Designing an antibody against a PC4 domain protein

The target is a transcriptional coactivator p15 (PC4) C-terminal domain-containing protein from Anaerovorax sp. IOR16. Its binding site lies mostly on strands and neighbouring loops.

Target sequence: MSGREREKDRDREITFEVEEHLGIIGTSPTGWKKELNMVAWNGTPAKYDIRDWDEDHSHMSRGVTMNKDEVKSLSEILNGLQLQ

Starting antibody Fv: VH: QVQLVQSGAEVKKPGASVKVSCKASGYTDDSGPVSWVRQAPGQGIEWMGWINEEIDRTNYAQKVQGRVTMTTDRSTSTAYMDLRSLRSDDTAVYYCARRFSVDDYSSGYGRYLQVWGQGTTVTVSS VL: DVVMTQSPLSLPVTLGQPASISCRSSQSLVNRYGQTKFNWFQQRPGQSPRRLIYKVSNRDSGVPDRFSGSGSGTDFTLKISRVEAEDVGFYYCMQDLNGPYTFGGGTKVEIK

Here is the predicted structure of the unmutated complex.
């Protein structure tokens, strides 16, 4: 575990619970995994959450939360791109 | 304060189906899972499954897989559990349960089984 | 499936005295995020179950502080520091790490 990363995380007192792990979107060259999860932040109802986690899940990046309607809209946008 | 109000007691014959409803009343902004459990007379608690409409998933216990369907109706804040091909060992009190409202952050941790319905007695007799 | 084994099955207690209930899981209940998915429930006679404790040691709102939970990994304990008459009933442990979620067999607490 990195002392610098832990000190950065300790500047903010937040709580979380990962209610569902939905999948891994990708892996960085340094081994961090970008995950889609259902996460409850500070006791609020869980939302879709995209962020990077290190291999043992002791550190996390900043991320993006979305409600179900936003995820549905994102899915439609992505499908429309016809990615190769 | 959220309350879960379940439909009334049912008496069924083997081979029939039962559909138990669970309506949330009171102020709620929670879209988390609704769980269903049952308790046979004089027995412990058996988890049957949950439905999580936020992610459009269900998860059923192996014992009832293939015989149970769980659904929700968001417009009426009601969850349903439909158990088919009833047998005498399905005789039990059936409970719904879910997480409590967002306006109490400290008690909102944990996604399951915080608030329980009053129970619905289903008796299956030949 | 994760097996939850409670002991004792029956626990006669004296009012005002401590009580302790154990629960063991067949596998670790710690998820990949370091969270332990373990809960305690109370069912008073003739009532629906209610959650007492979530994530091992966190009391739900309205649960008296005489109830405490502890443990790690696979071994968990519910303690009642001073048993009161209203504490009579059944107590169940429960894991919510993996579906199907499973309960222990229950512990009957009664006043002797």
């Amino acid at each position: 575990m990195s002392g610098r990363e832990r000190e950065k995380d300790r500047d903010r007192e937040i709580t979380f619970e990962v209610e569902e792990h939905l999948g891994i979107i990708g892996t960085s060259p340094t081994g961090w995994k970008k995950e889609l999860n259902m996460v409850a932040w500070n006791g609020t109802p869980a939302k879709y959450d995209i962020r990077d986690w290190d291999e043992d899940h002791s550190h996390m990046s900043r991320g993006v939360t979305m409600n179900k309607d936003e995820v549905k809209s994102l899915s439609e946008i992505l499908n429309g791109l016809q990615l190769q | 304060q959220v309350q879960l109000v379940q439909s009334g007691a049912e008496v069924k014959k083997p081979g029939a189906s039962v559909k138990v409803s669970c309506k949330a009343s009171g102020y709620t902004d929670d879209s988390g899972p609704v769980s269903w459990v049952r308790q046979a007379p004089g027995q412990g608690i058996e988890w049957m499954g949950w439905i999580n409409e936020e992610i459009d998933r269900t998860n059923y216990a192996q014992k009832v897989q293939g015989r149970v369907t769980m659904t929700t109706d968001r417009s009426t804040s009601t969850a349903y559990m439909d158990l088919r091909s009833l047998r005498s060992d399905d005789t039990a009190v059936y409970y719904c349960a879910r997480r409590f409202s967002v306006d109490d952050y400290s008690s909102g941790y944990g996604r399951y089984l915080q608030v329980w319905g009053q129970g619905t007695t289903v008796t299956v007799s030949s | 499936d994760v097996v939850m084994t409670q002991s004792p099955l029956s626990l006669p207690v004296t009012l005002g005295q401590p009580a302790s209930i154990s629960c063991r899981s067949s596998q670790s209940l710690v998820n990949r995020y370091g969270q332990t998915k373990f809960n305690w429930f109370q069912q008073r006679p003739g009532q629906s179950p209610r959650r007492l404790i979530y994530k091992v040691s966190n009391r739900d709102s309205g649960v008296p502080d005489r109830f405490s939970g502890s443990g790690s990994g696979t071994d968990f304990t519910l303690k009642i520091s001073r048993v009161e008459a209203e504490d009579v009933g059944f107590y169940y442990c429960m894991q919510d790490l993996n579906g199907p979620y499973t309960f222990g067999g229950g512990t009957k607490v009664e006043i002797k």

The site combines acidic Glu17, Glu19 and Glu20 with hydrophobic residues such as Val18, Leu22 and Met38, and a loop around Gly43. Antibody residues are marked HC (heavy chain) or LC (light chain) and numbered sequentially along each chain; unmarked residues are the target's. All structures and binding outcomes here are computed, with no experimental measurements behind them. Each variant is made from the template, the best design so far.

1. HC Arg111 forms a salt bridge with Glu20 and a hydrogen bond to the Glu19 backbone. What happens to binding on changing HC arginine 111 to tyrosine? It is predicted to stay put, and the template stands. The tyrosine rests against Glu17 instead, suggesting that the salt bridge is dispensable.

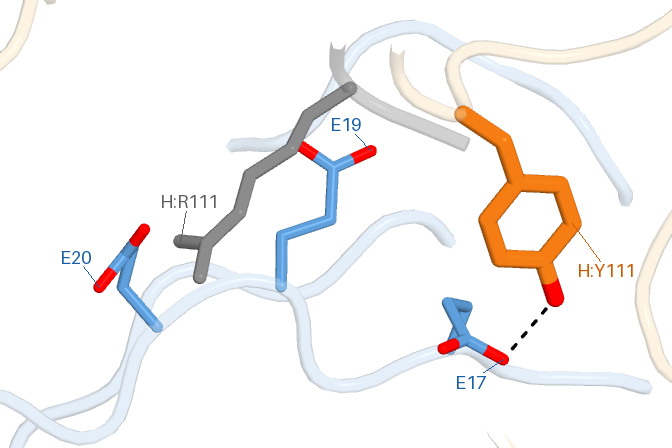
HC arginine 111 to tyrosine near Glu17, Glu19 and Glu20, with the old side chain gray, the new one orange and target residues blue. Throughout, dashed lines are the polar contacts of just the one model drawn; the discussion ignores those that don't recur across predictions.

2. LC Tyr33 nestles against Val18, Trp53 and His57 and hydrogen-bonds to His21, Glu35 and Asn37. Is LC tyrosine 33 to histidine enhancing, neutral or detrimental? Detrimental to predicted affinity, so it is dropped. No reliable pose emerges, but a smaller, more polar ring may fill this niche poorly.

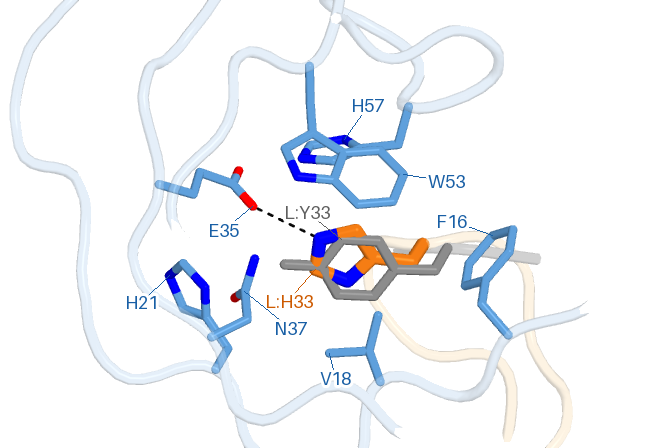
LC tyrosine 33 to histidine among Val18, His21, Glu35, Asn37, Trp53 and His57.

3. HC Tyr105 lies against Asn42, Gly43 and Thr44. How does HC tyrosine 105 to phenylalanine compare with the template? It is expected to match the template, which is kept. Phenylalanine retains only the Asn42 contact, so the hydroxyl and the other two contacts seem to add little.

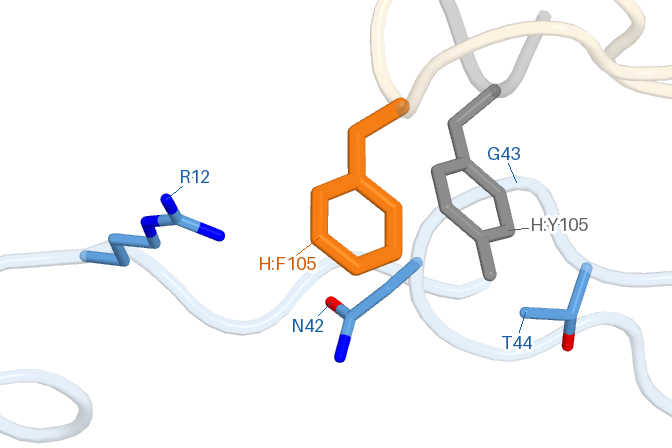
HC tyrosine 105 to phenylalanine near Arg12, Asn42, Gly43 and Thr44.

4. LC Asn31 grazes Val18, LC Arg32 contacts His21 and His57, and LC Tyr33 fills its niche. Is combining LC asparagine 31 to glycine, LC arginine 32 to tryptophan and LC tyrosine 33 to asparagine favourable or unfavourable? Unfavourable in the prediction, and the set is discarded. The pose is uncertain; losing the tyrosine ring could matter, but no single substitution can be blamed.

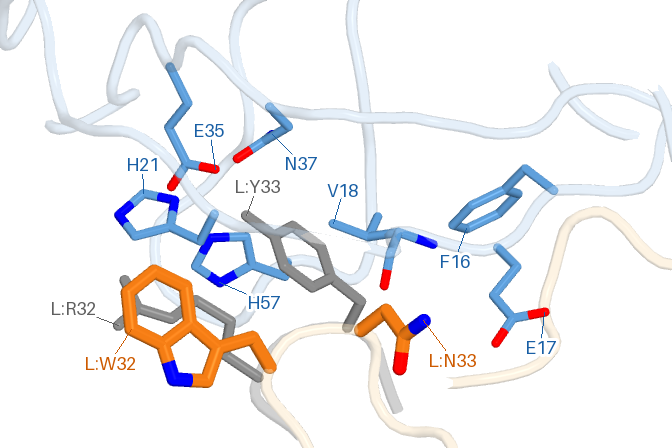
LC arginine 32 to tryptophan and LC tyrosine 33 to asparagine, overlaid on the earlier pose near Val18, His21 and His57.

5. LC Tyr33 offers its neighbours both a ring and a hydroxyl. Is the LC tyrosine 33 to methionine variant worse at binding than the template? Yes, it is predicted to be worse and is set aside. Its placement is unresolved, though a flexible hydrophobic chain may be a poor stand-in for a flat ring.

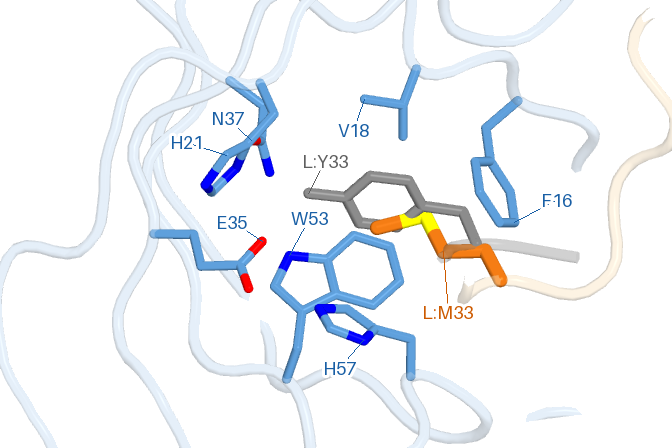
LC tyrosine 33 to methionine, overlaid on the earlier pose near Val18, His21, Trp53 and His57.

6. HC Tyr105 touches the Gly43 loop, LC Gln35 hydrogen-bonds to the Phe16 and Val18 backbones, and LC Lys55 brushes Phe16 and Glu17. Does a variant with HC tyrosine 105 to threonine, LC glutamine 35 to isoleucine and LC lysine 55 to histidine bind less well? Yes, less well as modelled, so the template stays. There is no dependable pose, but isoleucine's inability to make the glutamine's hydrogen bonds is one possible cause.

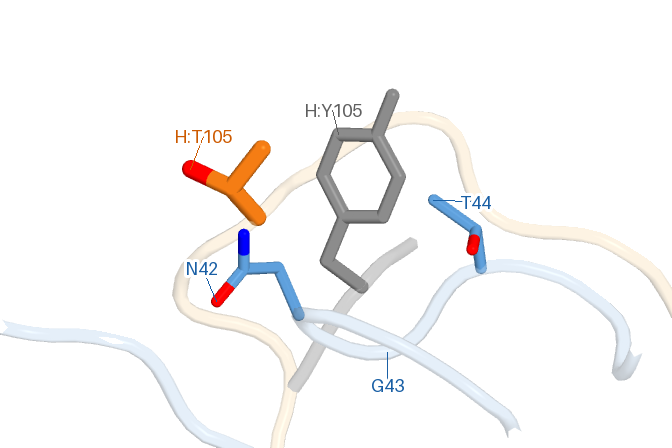
HC tyrosine 105 to threonine, overlaid on the earlier pose near Asn42, Gly43 and Thr44.

7. HC Gly110 hydrogen-bonds to Glu17 through its backbone. What happens to binding with HC glycine 110 to methionine? Predicted binding rises sharply, and this variant becomes the template. Methionine settles against Gly43 and the pose shifts: HC Arg99 gains a salt bridge to Glu17 and HC Ser101 engages Gly43 and Thr44, while HC Tyr105 lets go of Asn42 and Gly43. The benefit may come from this reseating as much as from the methionine's own contact.

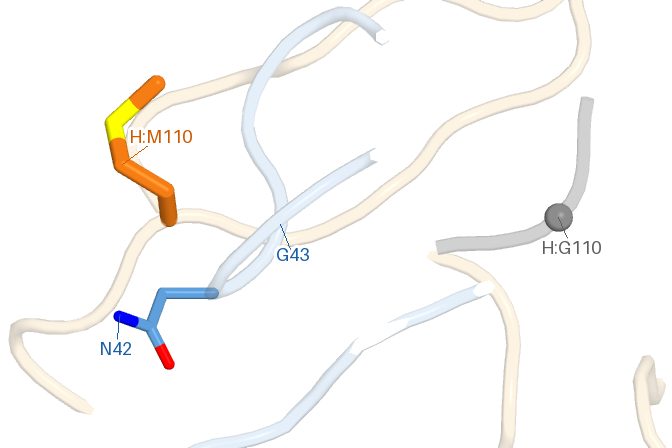
HC glycine 110 to methionine near Asn42 and Gly43, with the old binder overlaid on the new pose.

8. HC Ile55 sits against Glu20, Leu22, Met38 and Tyr48. Is HC isoleucine 55 to valine enhancing, neutral or detrimental? Strongly detrimental to computed affinity, so isoleucine stays. Valine reaches only Met38 and Tyr48, and the salt bridge from HC Asp56 to Lys68 disappears. This largely hydrophobic patch appears to need the longer side chain.

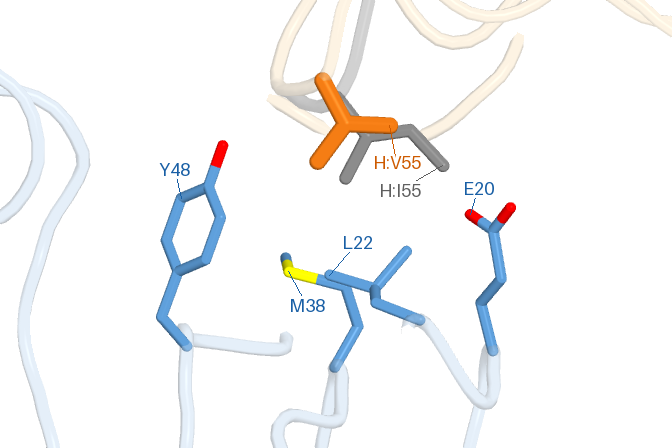
HC isoleucine 55 to valine beside Glu20, Leu22, Met38 and Tyr48.

9. In the current template, LC Tyr33 still lies against Val18, Trp53 and His57. How does LC tyrosine 33 to leucine compare? It is expected to underperform the template by a wide margin and is rejected. No trustworthy pose results; as with methionine, hydrophobicity alone seems insufficient.

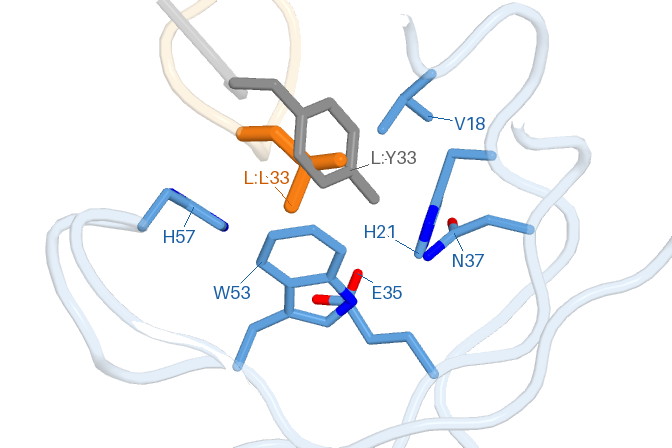
LC tyrosine 33 to leucine among Val18, His21, Trp53 and His57.

10. HC Arg99 pairs with Glu17 and Glu19, HC Tyr109 leans on Arg12, and LC Tyr33 occupies its niche. Are HC arginine 99 to glycine, HC tyrosine 109 to glutamate and LC tyrosine 33 to tryptophan together favourable or unfavourable? Highly unfavourable for predicted binding, and none is kept. With the pose uncertain, lost salt bridges, added negative charge and an oversized ring are all plausible causes.

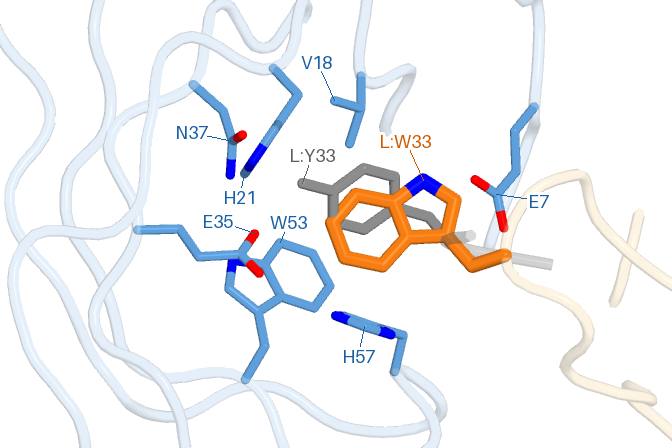
LC tyrosine 33 to tryptophan among Val18, His21, Glu35, Asn37, Trp53 and His57.

11. HC Trp50 rests on Glu20. Is the HC tryptophan 50 to glutamate variant worse at binding? Yes, it is modelled as worse, so tryptophan remains. The new carboxylate sits close to Glu20, and HC Met110 loses touch with Gly43. Repulsion and lost packing probably outweigh a new salt bridge from HC Arg57 to Glu20.

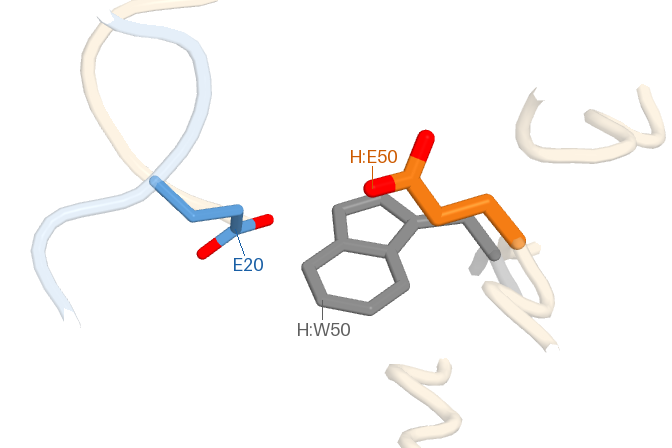
HC tryptophan 50 to glutamate beside Glu20.

12. HC Tyr109 contacts Arg12, LC Asn31 skims Val18, and LC Asn98 has no lasting target contact. Does a variant with HC tyrosine 109 to arginine, LC asparagine 31 to aspartate and LC asparagine 98 to aspartate bind less well? No, it is predicted to bind better and becomes the template. Arginine keeps the Arg12 contact and hydrogen-bonds to the Glu13 backbone, while neither aspartate steadily touches the target. The new bond may help, but the three effects cannot be separated.

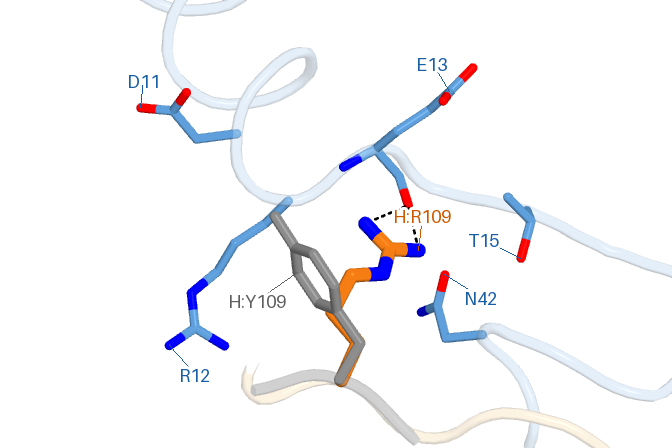
HC tyrosine 109 to arginine near Asp11, Arg12 and Glu13.

13. HC Tyr105 now lacks a steady partner, LC Arg32 holds His21 and His57, and LC Tyr33 retains its packing and hydrogen bonds. What happens to binding with HC tyrosine 105 to serine, LC arginine 32 to lysine and LC tyrosine 33 to phenylalanine? It is predicted to stay about level, and the template is unchanged. Lysine keeps both histidines, and phenylalanine fits against Val18, Asn37, Trp53 and His57 without hydrogen bonds. The ring seems to matter more than the hydroxyl, although a new salt bridge from LC Lys55 to Glu17 could mask a loss.

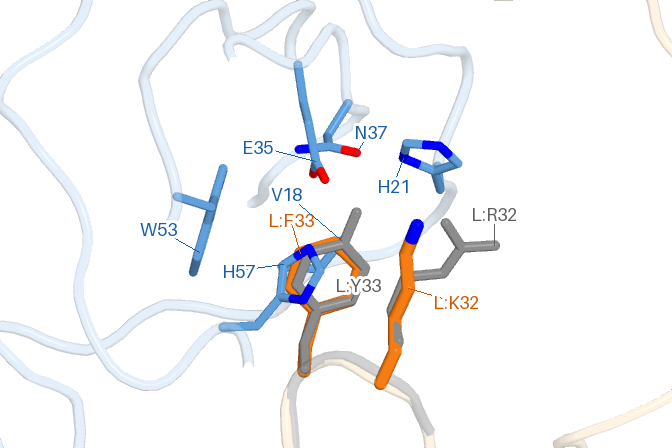
LC tyrosine 33 to phenylalanine and LC arginine 32 to lysine near Val18, His21, Trp53 and His57.

14. HC Asp30 touches Pro45, HC Asn52 just reaches Glu19, and HC Arg109 contacts Arg12 and Glu13. Are HC aspartate 30 to glycine, HC asparagine 52 to histidine and HC arginine 109 to lysine jointly enhancing, neutral or detrimental? Enhancing for computed affinity, so all three enter the template. Histidine hydrogen-bonds to Glu19 and LC Lys55 pairs with Glu17, whereas the glycine and the new lysine make little or no contact. The added bonds, or one less acid near an acidic site, could explain the gain.

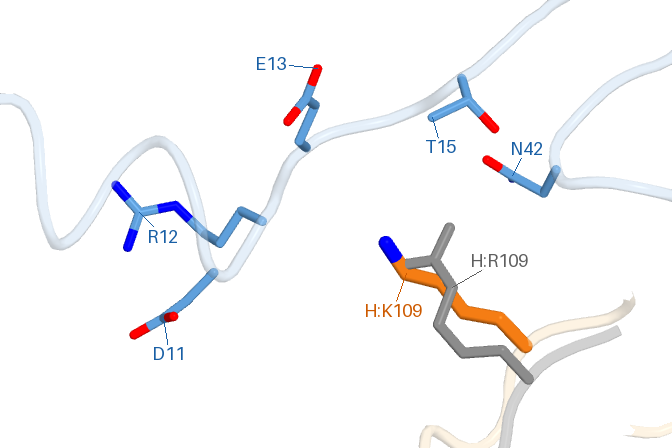
HC arginine 109 to lysine near Asp11, Arg12 and Glu13.

15. HC Met110 and HC Tyr112 lie against Gly43, the tyrosine also bonding to the Thr44 backbone, while LC Gln35 bonds to the Val18 backbone. How does combining HC methionine 110 to glycine, HC tyrosine 112 to arginine and LC glutamine 35 to phenylalanine compare with the template? It is expected to fall far short and is discarded. Glycine makes a backbone bond with Asn42, arginine pairs with Glu19 and phenylalanine touches Phe16, but the Thr44 and Val18 bonds vanish. Variant 7 suggests that removing the methionine contributes, though all three substitutions may play a part.

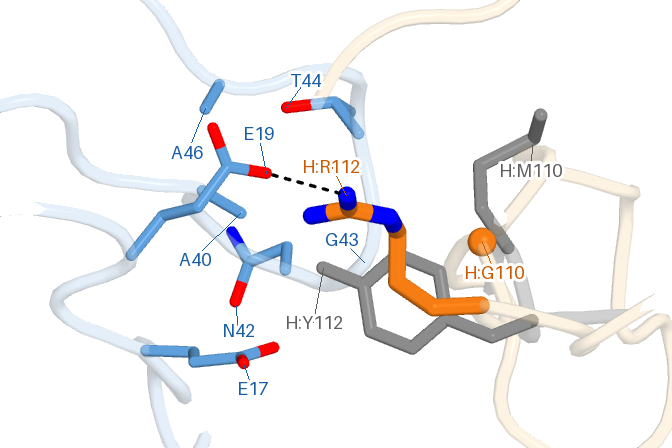
HC tyrosine 112 to arginine and HC methionine 110 to glycine near Glu19, Asn42, Gly43 and Thr44.

The best design is variant 14, predicted to bind far better than the start. It carries HC Gly30, HC His52, HC Lys109, HC Met110, LC Asp31 and LC Asp98.

Final sequences: VH: QVQLVQSGAEVKKPGASVKVSCKASGYTDGSGPVSWVRQAPGQGIEWMGWIHEEIDRTNYAQKVQGRVTMTTDRSTSTAYMDLRSLRSDDTAVYYCARRFSVDDYSSGKMRYLQVWGQGTTVTVSS VL: DVVMTQSPLSLPVTLGQPASISCRSSQSLVDRYGQTKFNWFQQRPGQSPRRLIYKVSNRDSGVPDRFSGSGSGTDFTLKISRVEAEDVGFYYCMQDLDGPYTFGGGTKVEIK

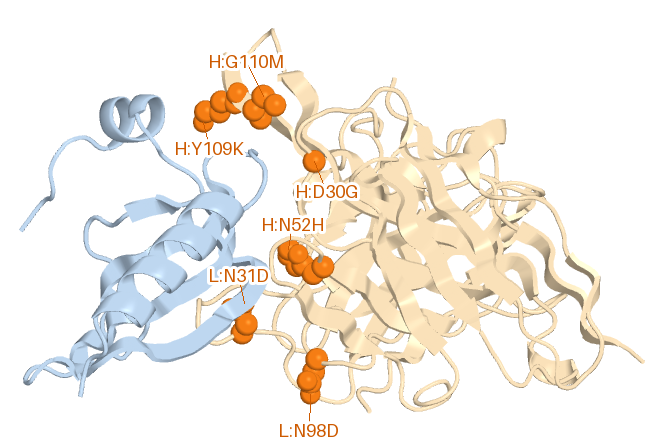
The final complex, with the target pale blue, the antibody pale orange and side chains that differ from the start as orange spheres.

Against this target, the predictions favour a six-membered aromatic ring at LC 33, isoleucine at HC 55 to span Leu22, Met38 and Tyr48, and tryptophan at HC 50 against Glu20. At the Gly43 loop they favour methionine at HC 110, supported by HC Ser101 and HC Tyr112. Along the acidic strand, the best model places positive charges and hydrogen-bond donors: HC Arg99 and LC Lys55 at Glu17, HC His52 at Glu19, and LC Gln35 at the Val18 backbone. HC 105 and HC 111 appear more tolerant. The predictions argue against shortening HC 55, placing an acid beside Glu20, returning HC 110 to glycine, or putting histidine or a nonaromatic side chain at LC 33.